# Recognizing the helical face of a DUF5082 protein

The DUF5082 domain-containing protein from Bacillaceae presents a long, mostly helical surface on which aliphatic and aromatic side chains mingle with charged ones. A binder must bury the nonpolar groups without stranding the charges, which are costly to strip of water.

Target: MSADLLSHYYRLIAENKEKIKRLNEAKTKLSEYKEELAGHYNLFYQPELSDDTWSGQLAEGFETIRKSLQVSYNELKGTKFTNIFISITAKISELQIQIVYYQNCIEAILAAMREEENTKI

Starting 90-residue minibinder: MSEEEEALKIYKKALKELKKQYKLAKKKGNKKLADSYKSMVKLMKLLIKMLEEMIKAGLPADLFETVINMLSQIDKYFSLLVKKEKEEEK

Computed backbone of the complex, before any changes:
Amino acid sequence: MSADLLSHYYRLIAENKEKIKRLNEAKTKLSEYKEELAGHYNLFYQPELSDDTWSGQLAEGFETIRKSLQVSYNELKGTKFTNIFISITAKISELQIQIVYYQNCIEAILAAMREEENTKI
Amino acid sequence: MSEEEEALKIYKKALKELKKQYKLAKKKGNKKLADSYKSMVKLMKLLIKMLEEMIKAGLPADLFETVINMLSQIDKYFSLLVKKEKEEEK
Repeated sequence: MSADLLSHYYRLIAENKEKIKRLNEAKTKLSEYKEELAGHYNLFYQPELSDDTWSGQLAEGFETIRKSLQVSYNELKGTKFTNIFISITAKISELQIQIVYYQNCIEAILAAMREEENTKI
Repeated sequence: MSEEEEALKIYKKALKELKKQYKLAKKKGNKKLADSYKSMVKLMKLLIKMLEEMIKAGLPADLFETVINMLSQIDKYFSLLVKKEKEEEK
């Protein structure tokens, strides 16, 4: 019974550690992609060269889309990335708190086993 | 399947078509058009990678909106480029 319960909590700890590892990997990749996104600045602010063959509704359509991309790019590189990293950090913190809880459960079981051993003489 | 996973599937297909159009424009020697496709291919690949990692991390759906909106606008821009190319061939 006690050995099965210890094994259970050790498994939960290992699972949470693996989730934390995957979240840290995601954070690293998203940070790299954020830096790479900054390299696309010219696309959002330097329009394609004006071309006399771009006229009427096609030219208006391209300009509308470029303006929309500028707004989204600024939102993403600023506030949205901040919120993404905050969300990942919050999930990691939650998993770490659960690990501490599981460690406390293990310590309680180990303390009970030590007390039982001390009374067996 | 979630809306985000469905969107990912749709935009991966769109990226494949965009890459084909880039290669075609480059083969035809249309440098201006090829440069436009090249920029959109790079940006679309990056946004798809972001979406993949955000899905894996299990982020709240509201954090996906800006990335999905950008993907949608790139797809519209690509559609306009294809339409323009067809009109110029006539």

The binder lays its second and third helices along this surface, and each mutant is built on the current lead, initially the starting design. All structures and effects described here are computed predictions, untested by experiment.

## A57L/K84L

For binding to the target, A57L/K84L is predicted to be very harmful. Binder Leu57 reaches target Ala26, which alanine only grazed, while binder Leu84 keeps target Leu58 but loses Trp54. Either substitution could be responsible, and the starting design stays.

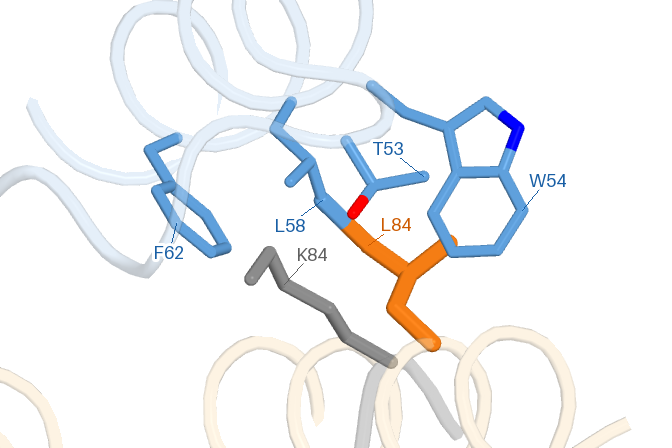
K84L near target Trp54 and Leu58, with the old side chain gray, the new one orange and target residues blue. Dashes in these pictures mark polar contacts in a single prediction; the text goes by what most predictions agree on, which may be fewer bonds.

## L46R/E53M/L59V/T66Q

The L46R/E53M/L59V/T66Q change seems to hurt modelled binding badly. No reliable pose emerges, so any explanation is tentative. Binder Leu46 lay against target Tyr33, Glu36 and Leu37, where arginine may be hard to accommodate, and methionine cannot maintain binder Glu53's salt bridge to target Lys29.

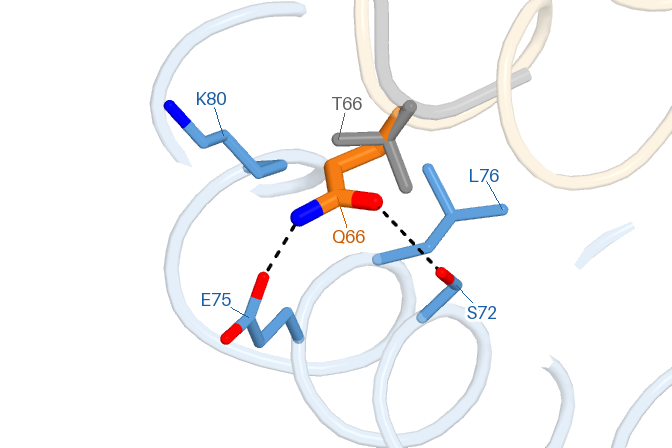
T66Q beside target Ser72, Glu75, Leu76 and Lys80.

## L43N/Y77R/L80A/E88Q

Computed against the current lead, L43N/Y77R/L80A/E88Q leaves binding about level. Binder Asn43, Arg77 and Gln88 form hydrogen bonds to target His40, the Gln46 backbone and Thr53, respectively. These may offset lost packing, from binder position 43 on target Phe44 and from position 80 on target Gly61 and Ile65. The mutant is not retained.

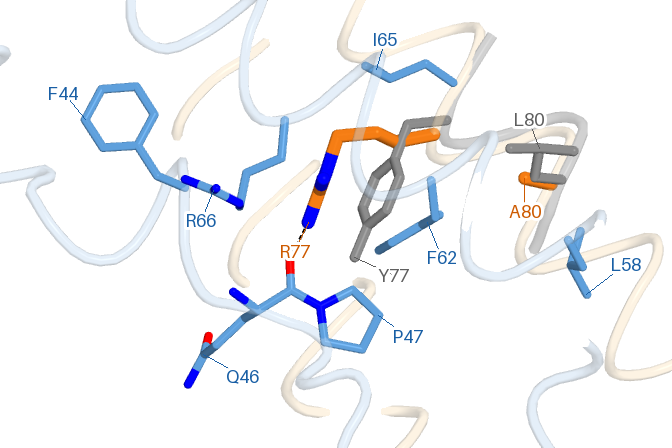
Y77R/L80A near target Phe44, Gln46, Phe62 and Ile65.

## L46T/E88A

L46T/E88A appears, in the model, to help binding. Like the leucine before it, binder Thr46 packs against target Tyr33, Glu36 and Leu37, but its hydroxyl also hydrogen-bonds to Glu36. Binder Lys49 gains a salt bridge to the same carboxylate. Binder position 88 goes from marginal contact to none that persists, so threonine is the likelier contributor, although it is not isolated. Both substitutions enter the new lead.

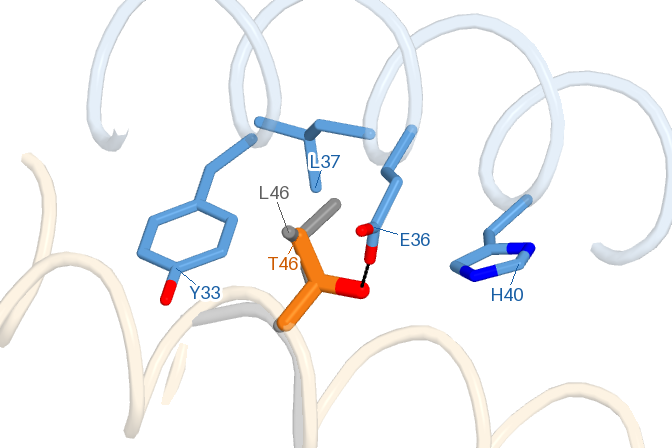
L46T among target Tyr33, Glu36, Leu37 and His40.

## M50Y/A57L/T66V/Y77F

The predicted effect of M50Y/A57L/T66V/Y77F on binding is strongly unfavorable. Binder Tyr50 and Val66 keep their predecessors' partners, while Phe77 trades target Phe44 and Arg66 for Leu49. Binder Leu57 meets target Ala26 and Ile88, and binder Glu53 loses its bridge to target Lys29. Added bulk at positions 50 and 57 may disturb the fit.

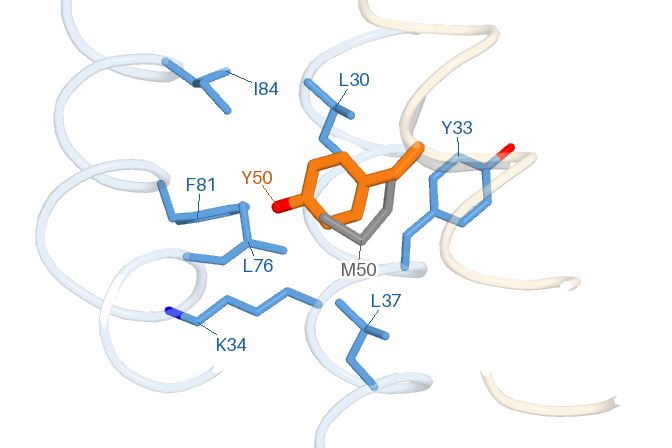
M50Y among target Leu30, Tyr33, Leu37, Leu76 and Phe81.

## M50V/P60Y/Y77R/L81W

For target binding, M50V/P60Y/Y77R/L81W is expected to be harmful. The binder shifts: its Val50 loses target Leu37, Leu76 and Phe81, and its Arg77 retains only Ile65. Binder Trp81 moves from target Phe62 to Gly61 and Ile65, while Tyr60 finds no lasting partner. The rearrangement obscures individual effects.

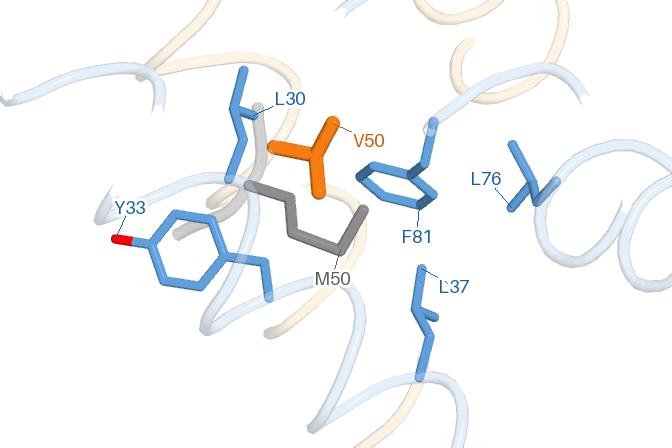
M50V near target Leu30, Tyr33, Leu37, Leu76 and Phe81.

## M54L/K84L

The M54L/K84L change seems to hurt predicted binding. Binder Leu54 loses target Ile84. In the current lead, binder Lys84 packs against target Trp54, Leu58 and Phe62 and pairs its amine with Asp51. Leucine keeps only Trp54 and Leu58, suggesting that lysine's reach and charge suit this edge.

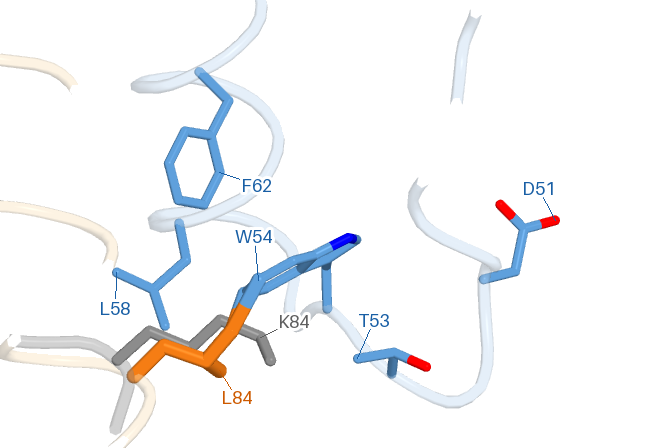
K84L beside target Asp51, Trp54, Leu58 and Phe62.

## S36L/K49I/M50V/L63T

Set against the current lead, S36L/K49I/M50V/L63T is computed to bind far less well. In an altered pose, binder Leu36 finds target Leu43, but Val50 touches only Ala26 and Leu30, and Thr63 leaves Asn83 and Ile84. Binder Ile49 cannot form a salt bridge to target Glu36, and Thr46's hydrogen bond to it also disappears. Losing both polar partners plausibly contributes.

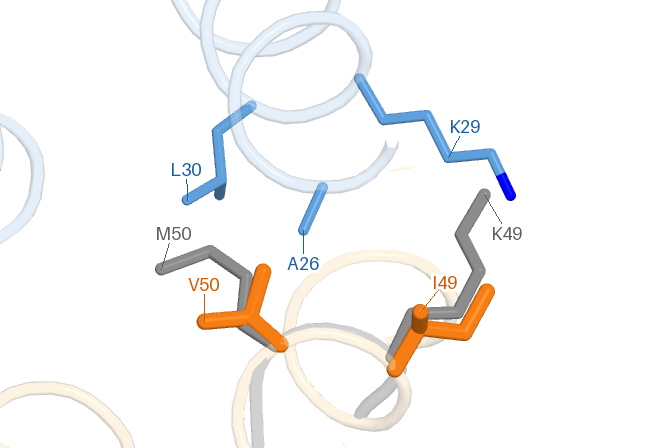
M50V/K49I near target Ala26, Lys29 and Leu30, with the old binder laid onto the new pose.

## M50V/E53Q/I74V/Y77D

M50V/E53Q/I74V/Y77D appears not to matter for modelled binding, and the lead stands. Binder Val50 holds target Leu30, Tyr33 and Phe81, Val74 keeps Leu69, and Asp77 retains only Phe62. Binder Gln53 preserves glutamate's packing without the bridge to target Lys29. That ion pair and the ring of binder Tyr77 both seem dispensable in this combination.

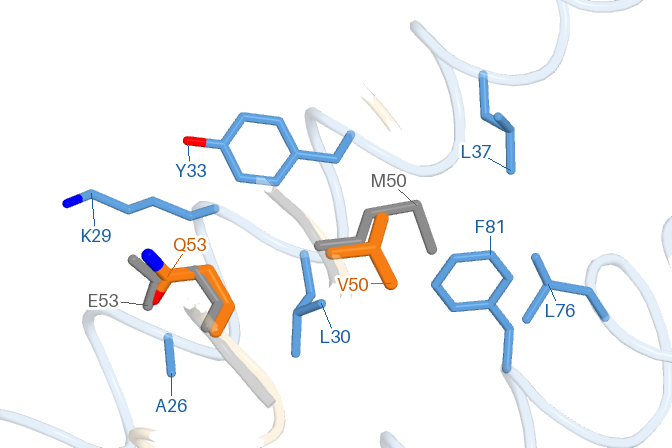
M50V/E53Q near target Lys29, Leu30, Tyr33 and Phe81.

## S39M/L59M

The computed effect of S39M/L59M on binding is unfavorable. Binder position 39 exchanges target Phe44 for Leu43 and Leu49, while binder Met59 meets target Ile84 and Ile88 just as leucine did. These contacts do not readily explain the decline.

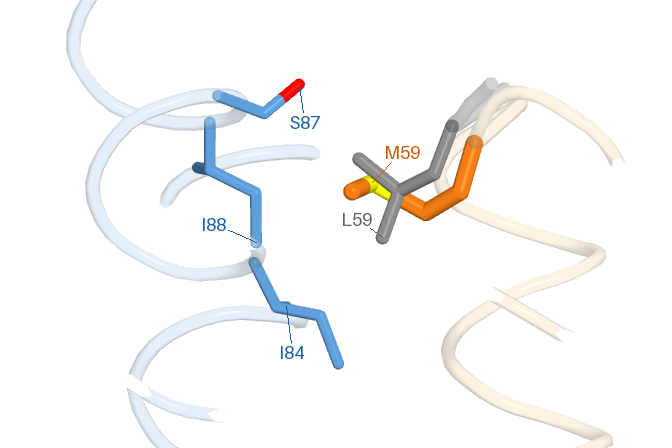
L59M beside target Ile84, Ser87 and Ile88.

## K42I/T46S/M54L/Y77K

For binding, K42I/T46S/M54L/Y77K is predicted to be inconsequential, although the binder repositions. Its Ser46 loses the hydrogen bond to target Glu36, Leu54 keeps only Ile84, and Lys77 moves to Ser68 and Leu69. Binder Ile42 adds target Phe44 to His40, which may help compensate. The lead is unchanged.

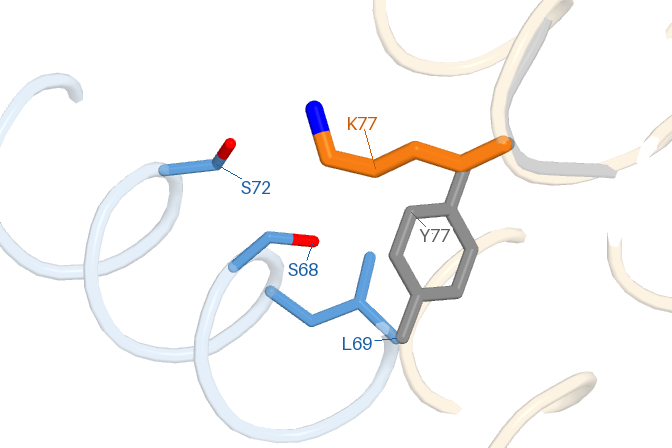
Y77K near target Ser68, Leu69 and Ser72, with the old binder superposed on the new pose.

## S39W/A57F/V67M/L81I

The S39W/A57F/V67M/L81I change seems to hurt computed binding severely. Binder Trp39 hydrogen-bonds to the target Leu43 backbone and reaches Phe62 and Leu69, while Phe57 meets Arg22 and Ala26. Binder Met67 keeps target Leu76, and Ile81 swaps Phe62 for Trp54. Meanwhile, binder Met50 loses target Leu30 and Leu76, so the large rings may gain contacts at the expense of central packing.

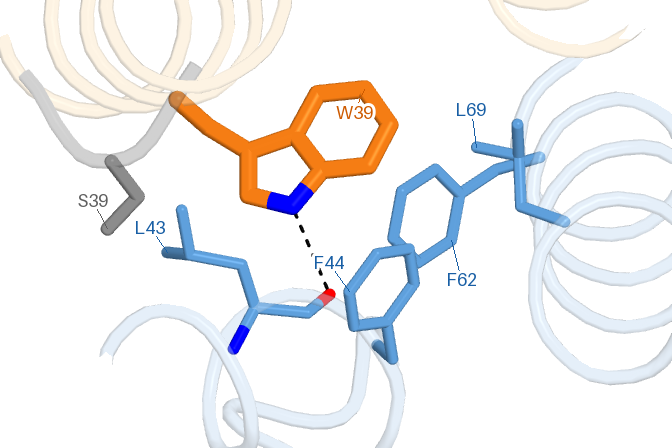
S39W among target Leu43, Phe44, Phe62 and Leu69.

## T66S/K84L

Compared with the current lead, T66S/K84L is computed to weaken binding. Binder Ser66, lacking threonine's methyl group, keeps target Lys80 but loses Ser72 and Leu76. Binder Leu84 preserves lysine's packing but forfeits the bridge to target Asp51. Either loss could matter.

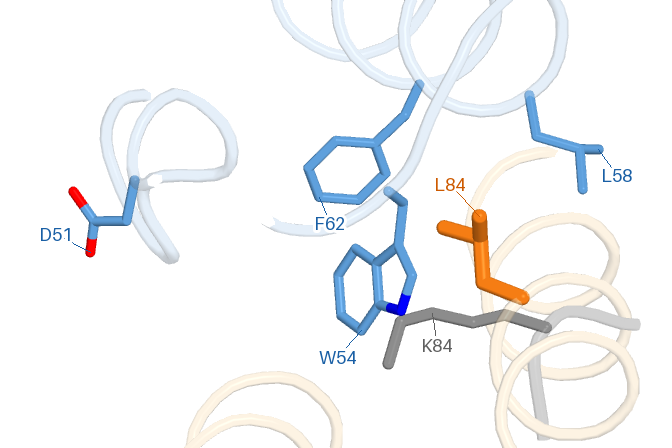
K84L near target Asp51, Trp54, Leu58 and Phe62.

## S39M/Y77N

S39M/Y77N appears to hurt binding in the model. The pose changes, with binder Met39 leaving target Phe44 for Leu43 and Asn77 keeping only Ile65. Other small or polar residues have been tolerated at binder position 77, whereas every enlargement of Ser39 has accompanied a decline, which casts some suspicion on the methionine.

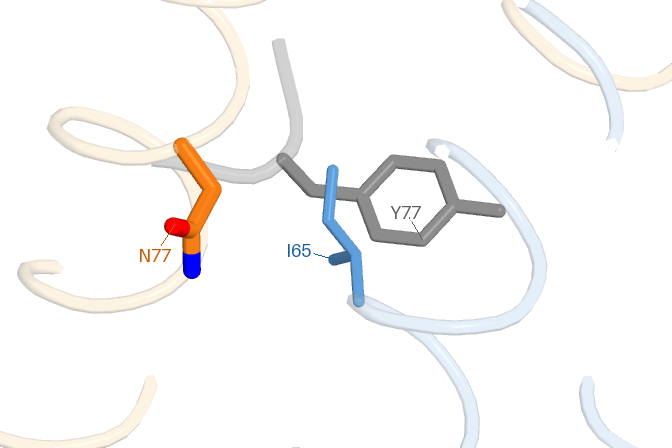
Y77N beside target Ile65, with the old binder overlaid on the new pose.

## M70G/Y77N

The modelled effect of M70G/Y77N on binding is strongly unfavorable. Binder Met70 lay among target Leu69, Ser72, Tyr73 and Leu76, whereas glycine makes no persistent contact and tends to destabilize helices. In the displaced pose, binder Asn77 touches target Ile65 and hydrogen-bonds to Ser68. The missing methionine is probably the greater cost.

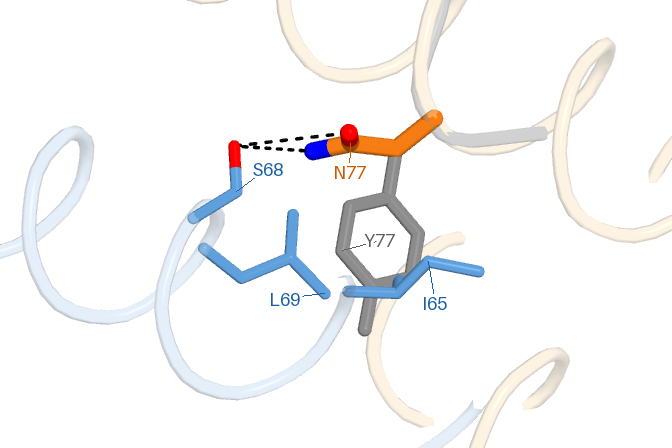
Y77N near target Ile65, Ser68 and Leu69, with the old binder placed on the new pose.

## K42S/E53M/Q73N/K83R

For binding to the target, K42S/E53M/Q73N/K83R is predicted to be harmful. Binder Ser42 keeps target His40, Asn73 moves from Ser68 to Leu69, and Arg83 settles against Leu58. Binder Met53 gains target Ala26 but loses Tyr33 and the Lys29 bridge. Because glutamine was tolerated here, lost polarity or altered packing seems a likelier problem than lost charge.

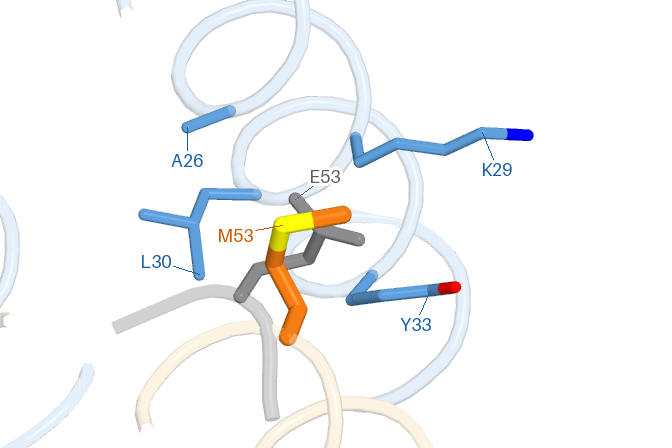
E53M beside target Ala26, Lys29, Leu30 and Tyr33.

## K32R/D35H/M50I/E53Q

The K32R/D35H/M50I/E53Q change seems to help predicted binding. Binder positions 32 and 35 had no stable partners in the lead. Now Arg32 bridges to target Asp51 and hydrogen-bonds to the Glu48 backbone, while His35 also hydrogen-bonds to target Glu48. Binder Ile50 keeps methionine's partners except target Leu76, and Gln53 retains its packing without the salt bridge. Better complementarity to the acidic patch is a plausible cause, though no substitution is isolated. All four are kept.

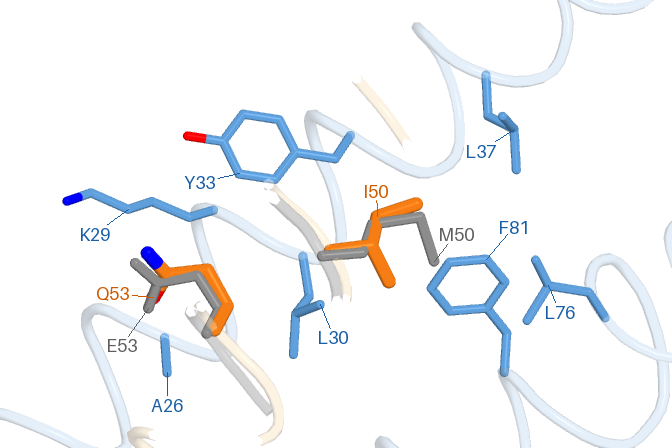
M50I/E53Q near target Lys29, Leu30, Tyr33, Leu37 and Phe81.

## What the target wants from a binder

The best design overall is K32R/D35H/L46T/M50I/E53Q/E88A, which has a confidently modelled interface and is predicted to bind better than the starting design.

Final sequence: MSEEEEALKIYKKALKELKKQYKLAKKKGNKRLAHSYKSMVKLMKTLIKILEQMIKAGLPADLFETVINMLSQIDKYFSLLVKKEKEAEK

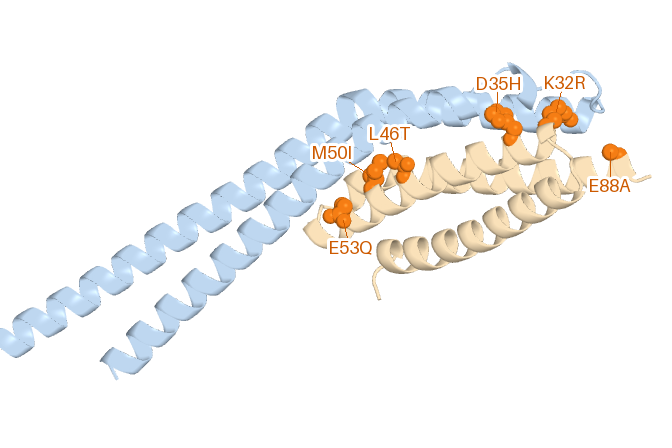
The final complex, with the target pale blue, the binder pale orange and side chains that differ from the start as orange spheres.

The predictions favor a nonpolar center of moderately sized side chains. Binder position 50 suits isoleucine or methionine against target Leu30, Tyr33, Leu37 and Phe81. Binder Met70 and Thr66 cover the region around target Leu76, and Leu59 and Leu63 meet target Ile84. Binder Tyr77 packs broadly around target Phe62 and Ile65, though some combinations manage without it.

Around this center, the models favor polar partners for the target's carboxylates: binder Thr46 and Lys49 for Glu36, and binder Arg32 and His35 for Glu48 and Asp51. Binder position 53 accepts glutamate or glutamine, and position 84 does best with lysine beside target Trp54.

Judging from mutants that always combine substitutions, the predictions argue against enlarging binder Ser39 or Ala57, stripping the side chain from Met70, replacing Thr66, or making positions 53 and 84 nonpolar.